Side-chain swaps in a minibinder against a Bacteroidota glyoxalase

The starting design was a helical minibinder of 85 residues: SLKEFIIRIFKTLEKLDERGDFVKVLNSDSKDAREIVKKIKKVYDKYKEIGAEDAEKLFEDDDEISLEELIQATIKFIKYINLNQ

Its target was a glyoxalase from Bacteroidota, possibly a single domain of the protein: MEFQSVSPNLYVSHLATSMYFYTQLGFSATAVFPEGDEPIFAMMQNNGVTILLQTIDSLGDDLPEIPRQRSGAILLYFQVNKIRELAEKVGSFTAILKPLETTFYGATEFSVVDPDGFVLTFAEDE

Modelled complex:
Amino acid sequence: MEFQSVSPNLYVSHLATSMYFYTQLGFSATAVFPEGDEPIFAMMQNNGVTILLQTIDSLGDDLPEIPRQRSGAILLYFQVNKIRELAEKVGSFTAILKPLETTFYGATEFSVVDPDGFVLTFAEDE
Amino acid sequence: SLKEFIIRIFKTLEKLDERGDFVKVLNSDSKDAREIVKKIKKVYDKYKEIGAEDAEKLFEDDDEISLEELIQATIKFIKYINLNQ
């Protein structure tokens, strides 16, 4: 058994706000549904990394185990390159939760919070 | 409006059809993906028959897929296409 990938499906309050946020991080919308105004789902991709965005309301009665209010102790950990450039760009459009820090074992990290409260940590090994 | 939203769903399905994605998934090894697309295609074929003006009528029969079910199924279809290519 080999896992091929994992793609987090983030349930968000306002799709356009989240699409803009992840676009500013460097993701591109490779699929948007439905076509036209007011989409409810977007596939956001960078390189081989996929984040799925979906409005909470569009979930309806599907998967009742998923809370309709923001919840869960989850953090998304991203391995990136050019982390200092990324941190500068990200700091220009949103507040930095944890500023850049290089650990004693050589990893450089920083963290932000997305529009719905999901914590994102970015890391580059030096 | 609701009618305009429904029409946009079928515009998305038309785009997927034009790309050959229905045929691709219907011929795939995934039983679950084939079943999802069969349900979508049934409604999509009816839409092509009755046209956009009457699109809301597709969801009036309790024995048919609901609009909510079509939305979820179409999202699953899109995920399958883009994550398994």

All structures and binding outcomes described here were predicted, and none was measured. The binder met the target with helices 1 and 5. Helix 1 lay along the target loop from P34 to D37, while helix 5 crossed strands bearing the target's F41, M43 and L52. Between the helices, the binder's I9, T12, T74, I75 and I78 gathered around target F33.

The first variant combined T12Q, K38E and T74V. In the binder, T12 and T74 both touched target F33, T12 also hydrogen-bonded to the backbone of target E35, and K38 made no lasting contact. The predicted interaction with the target benefited, and all three swaps were kept. Q12 retained threonine's contacts, leaned on target E35 and added a backbone bond to target V32, plausibly through its longer reach. V74 offered target F33 a wholly nonpolar neighbour, while E38 remained unengaged.

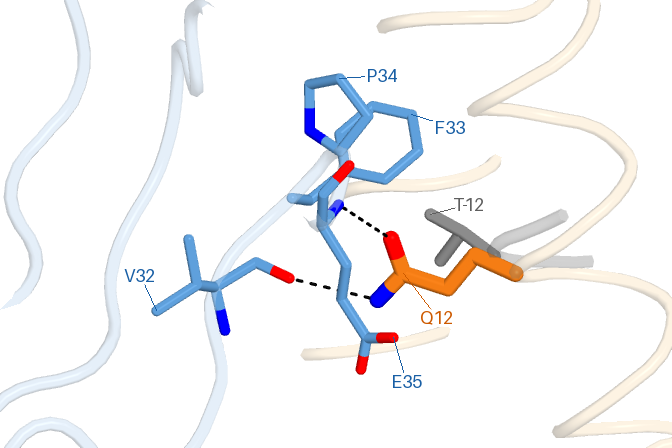
T12Q beside target V32, F33, P34 and E35, with the old side chain gray, the new one orange and the target's residues blue. The close-ups each come from a single predicted structure, whose polar contacts are dashed; only those that persist from model to model count as bonds in the text.

F5Y added a hydroxyl to a binder ring that rested on target P34 and I40. The swap was about neutral for predicted affinity and was not retained. Tyrosine kept only the proline contact, which either ring could presumably supply.

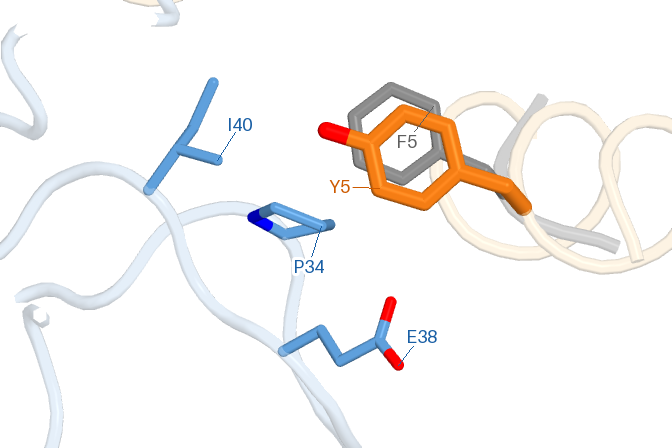
F5Y with target P34, E38 and I40.

I75D replaced an isoleucine lying against target F33 and F41. Our model estimated that it greatly diminished binding, and the binder could no longer be placed reliably. The likely cause was the cost of burying a carboxylate among aromatic rings.

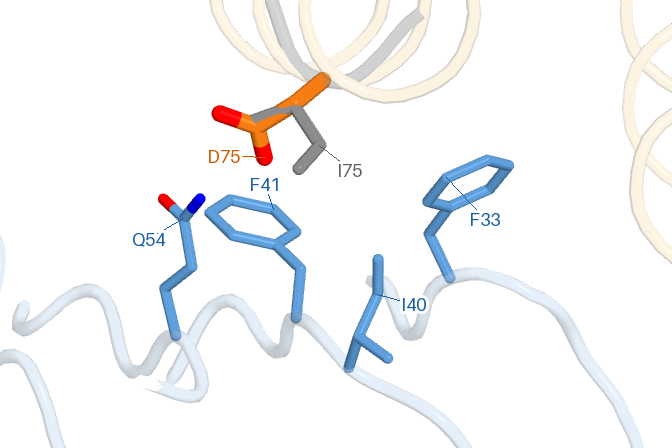
I75D, laid onto the earlier design's pose, with target F33, I40, F41 and Q54.

R8H, K79I and N82W came together. Binder R8 had touched target G36 and bonded to the D37 backbone, K79 had bonded to target N9 while lying across F41 and L52, and N82 had touched target M43. This variant was expected to bind far less tightly than the best design so far. H8 only grazed the loop, I79 kept just target F41, and W82 covered target M43 and T50. The lost hydrogen bonds may have outweighed the added packing.

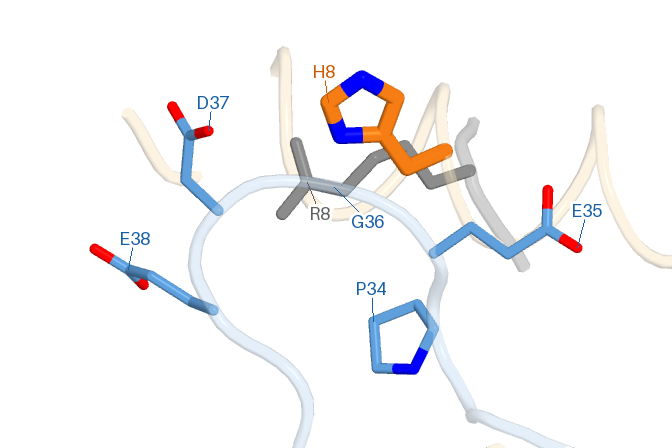
R8H with the target loop from P34 to E38.

L83W enlarged a binder residue resting on target M43. With this swap, the complex was predicted to form about as readily, and leucine stayed. Tryptophan also met M43, although binder K79 lost target N9 and L52. The extra bulk apparently offered no net advantage.

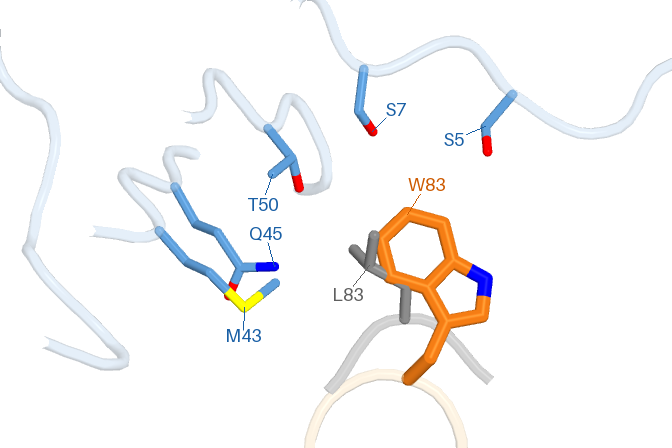
L83W with target S5, S7, M43, Q45 and T50.

The next variant carried I71M, Q72L and K79Q. Binder I71 had brushed target F33 and I40, Q72 had bonded to the backbone of target S58, and K79 had engaged target N9, F41 and L52. Following these swaps, modelled binding was much weaker, with no dependable arrangement of the complex. Changing two hydrogen-bonding residues on helix 5 may have been responsible, but the effects could not be separated.

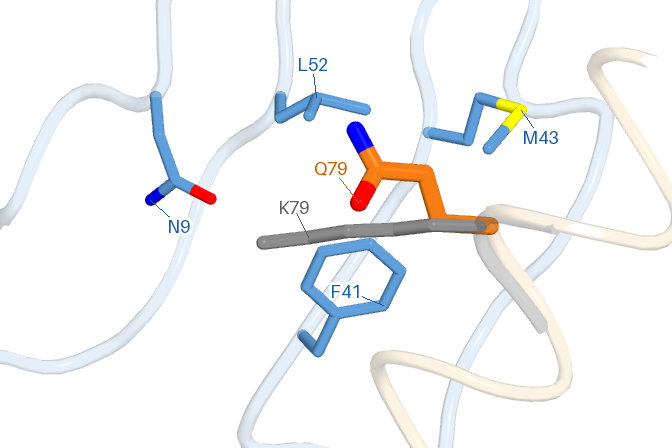
K79Q, superimposed on the earlier design's pose, with target N9, F41, M43 and L52.

E68K, I71L and N82Y all fell on helix 5. Binder E68 had touched target G60 and bonded to the backbone of target D61, bringing like charges close. I71 had skimmed target F33 and I40, and N82 had met target M43. The computed interaction improved, and this became the best design so far. K68 bonded to the backbone of target D57, L71 settled onto target F33 and I40, and Y82 spanned target A31 and M43. Relief of repulsion near an acidic stretch and fuller nonpolar packing could both have contributed.

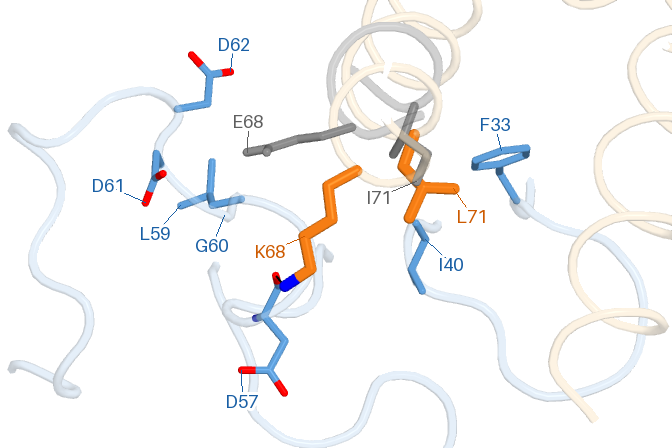
E68K and I71L with target F33, I40, D57 and L59 to D62.

R8S, L71W and L83N were tried on this new background, where R8 held target D37, L71 lay on target F33 and I40, and L83 touched target M43. Together they sharply reduced predicted affinity. W71 kept leucine's partners and added a backbone bond to target S58, but S8 hardly reached the loop, N83 had no stable partner, and binder K68 lost its hydrogen bond. The two small polar replacements may have surrendered more than tryptophan supplied.

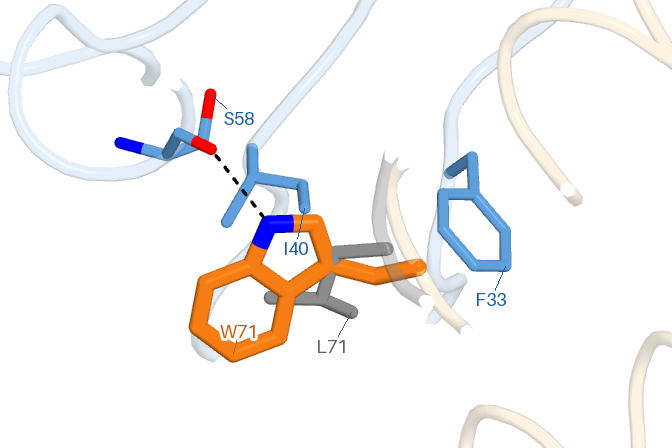
L71W with target F33, I40 and S58.

Another variant combined F5V, Q72R and K79E. Binder F5 had rested on target P34 and I40, Q72 had bonded to target Q54 and S58 while touching L59 and D62, and K79 had engaged target N9 and F41. The model estimated a large loss of binding. V5 fell out of contact, R72 kept only target D62, and E79 lay on target F41 and L52 without bonding to N9. Binder R8 and K68 also lost their backbone bonds. Reversing the charge at position 79 plausibly suited this acidic target poorly, though that swap was not tested alone.

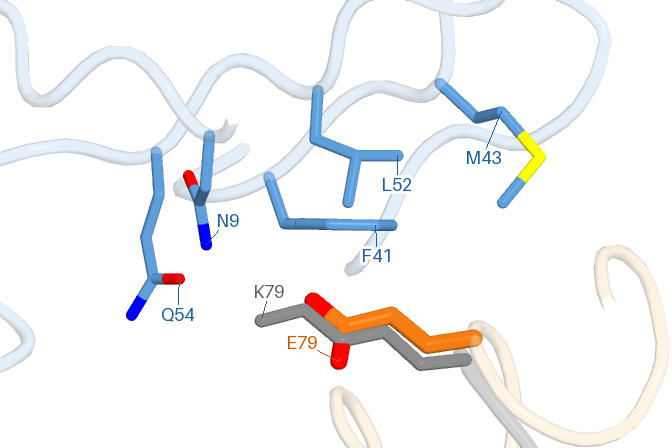
K79E with target N9, F41, M43, L52 and Q54.

L83Y replaced the leucine on target M43. The variant was expected to bind less tightly than the best design so far. Y83 made only glancing contact with target S7 and M43, and among other shifts, binder K79 lost target N9 and Y82 lost target A31. Since tryptophan had been tolerated while keeping M43, poor packing seemed a likelier cause than size.

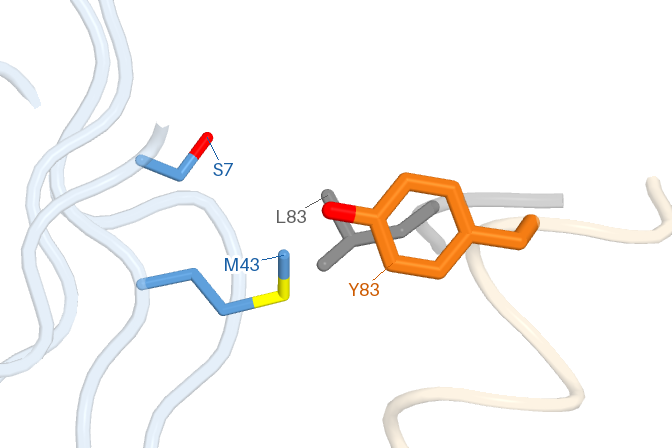
L83Y with target S7 and M43.

Q12T reverted the glutamine that touched target F33 and bonded to the backbones of target V32 and E35. With threonine restored, the complex was predicted to form less readily, so glutamine stayed. T12 kept F33 and the E35 bond but missed V32. This isolated one swap from the first variant and supported the idea that glutamine's reach mattered.

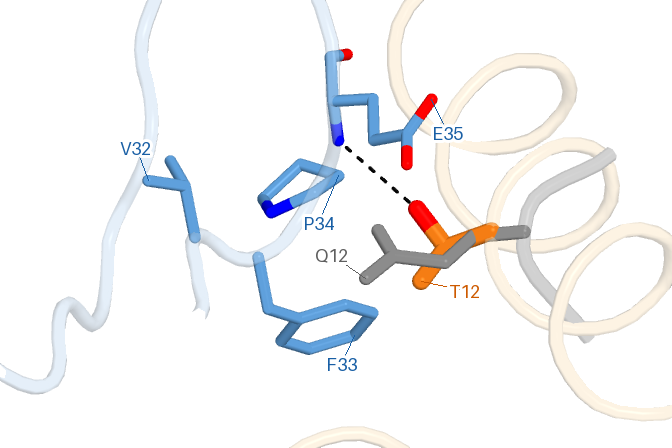
Q12T with target V32, F33, P34 and E35.

F5Q removed the binder ring from target P34 and I40. Afterwards, modelled binding was about as strong as before, and the swap was not adopted. Q5 found no steady partner and binder R8 released target D37, but binder I9 gained target P34, and Q72 and K79 formed new hydrogen bonds. These adjustments may have offset the losses.

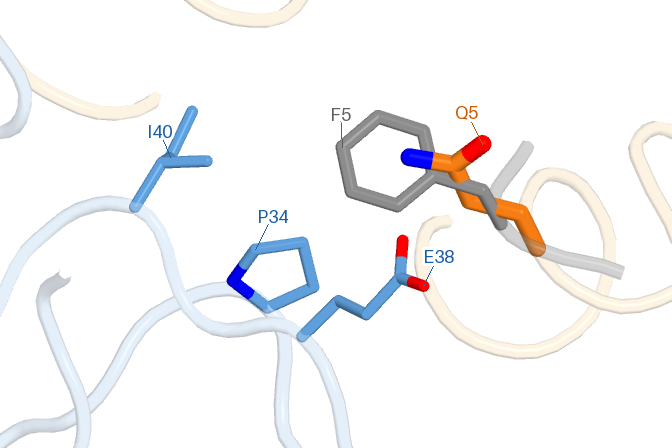
F5Q with target P34, E38 and I40.

I75S shortened an isoleucine that now contacted target F33, I40, F41 and Q54. The predicted interaction suffered badly. Serine scarcely reached the three hydrophobic residues. Taken with I75D, this suggested that the position needed nonpolar bulk, and that merely avoiding a charge was insufficient.

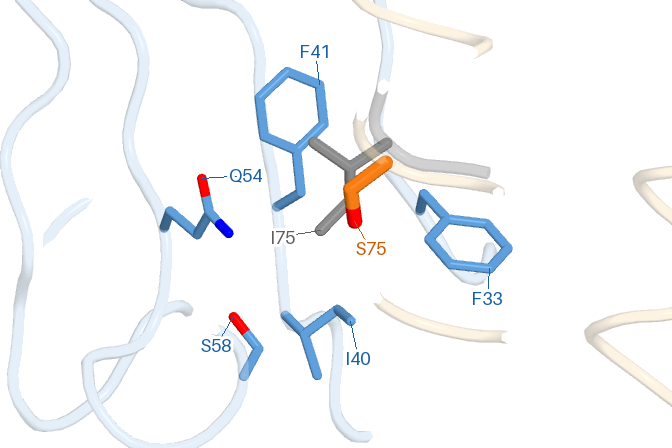
I75S with target F33, I40, F41, Q54 and S58.

Q72S replaced the glutamine that bonded to target Q54 and S58 and touched target L59 and D62. It was roughly neutral for computed affinity, and glutamine was retained. Serine formed a hydrogen bond to D62, which perhaps compensated for the contacts given up.

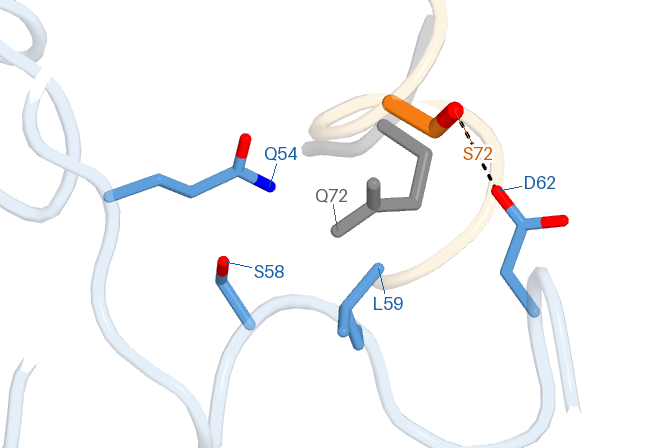
Q72S with target Q54, S58, L59 and D62.

R8Y, I9R and L71Y were introduced together. Binder R8 had held target D37, I9 had touched target F33, and L71 had lain on target F33 and I40. Our model estimated that binding fell steeply, and it found no trustworthy placement for the binder. A charged arginine beside F33 was one plausible cause, as were the loss of the loop bond and crowding by the tyrosines.

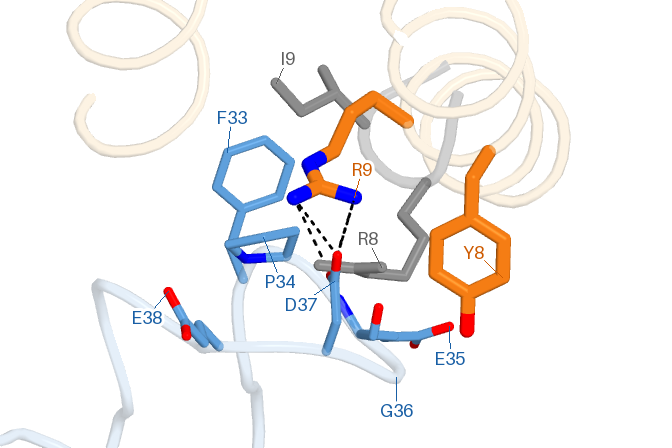
R8Y and I9R with target residues F33 to E38.

F5Y was then tried on the background containing K68, L71 and Y82, where F5 still touched target P34 and I40. This time the variant was expected to bind more tightly than the best design so far, and it was kept. Y5 again touched only P34, so its own contacts did not explain the gain. Elsewhere, binder R8 and Q72 gained backbone bonds to target E35 and L59, respectively, and K79 bonded to target Q54. A small shift in seating, dependent on the background, may have been involved.

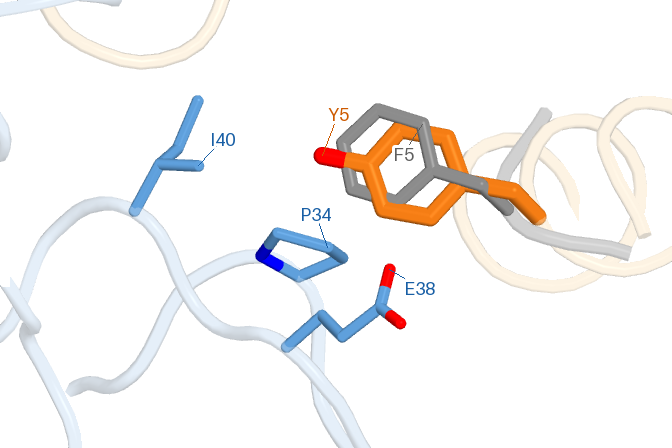
F5Y with target P34, E38 and I40.

The best design overall carried F5Y, T12Q, K38E, E68K, I71L, T74V and N82Y. It had a confidently modelled interface and was predicted to bind far better than the start: SLKEYIIRIFKQLEKLDERGDFVKVLNSDSKDAREIVEKIKKVYDKYKEIGAEDAEKLFEDDDEISLKELLQAVIKFIKYIYLNQ

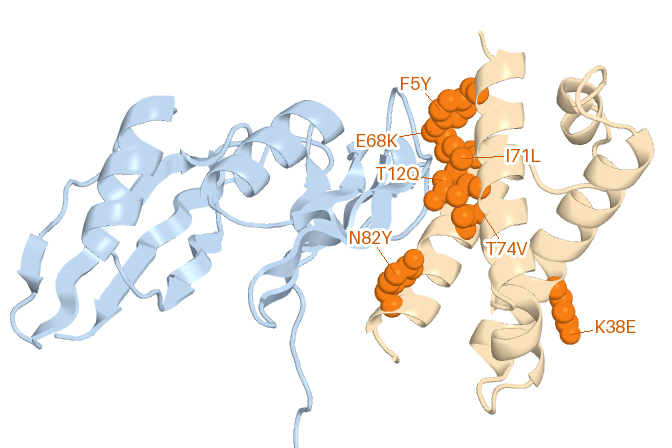
The whole final complex, with the target pale blue, the binder pale orange and the side chains that differ from the start as orange spheres.

The predictions favored a nonpolar centre over target F33, I40 and F41, built from binder I75 with I9, L71, V74 and I78 around it, and extended to target M43 by Y82 and L83. At its rim they favored long hydrogen-bonding side chains: Q12 and R8 for the target backbone between V32 and D37, and K79 for target N9 and Q54. Lysines complemented the acidic surroundings, with binder K15 and K76 forming salt bridges to target E35 and D62, and K68 reaching the backbone of target D57. Single swaps supported I75, Q12 and, in the later background, Y5, whereas the case for the other interface residues rested mainly on contacts and combined swaps.

Binder positions 5 and 72 allowed some latitude, and position 83 tolerated tryptophan but fared worse with tyrosine. The predictions most clearly disfavored a small polar or charged residue at position 75, along with every tested combination that removed R8 or K79.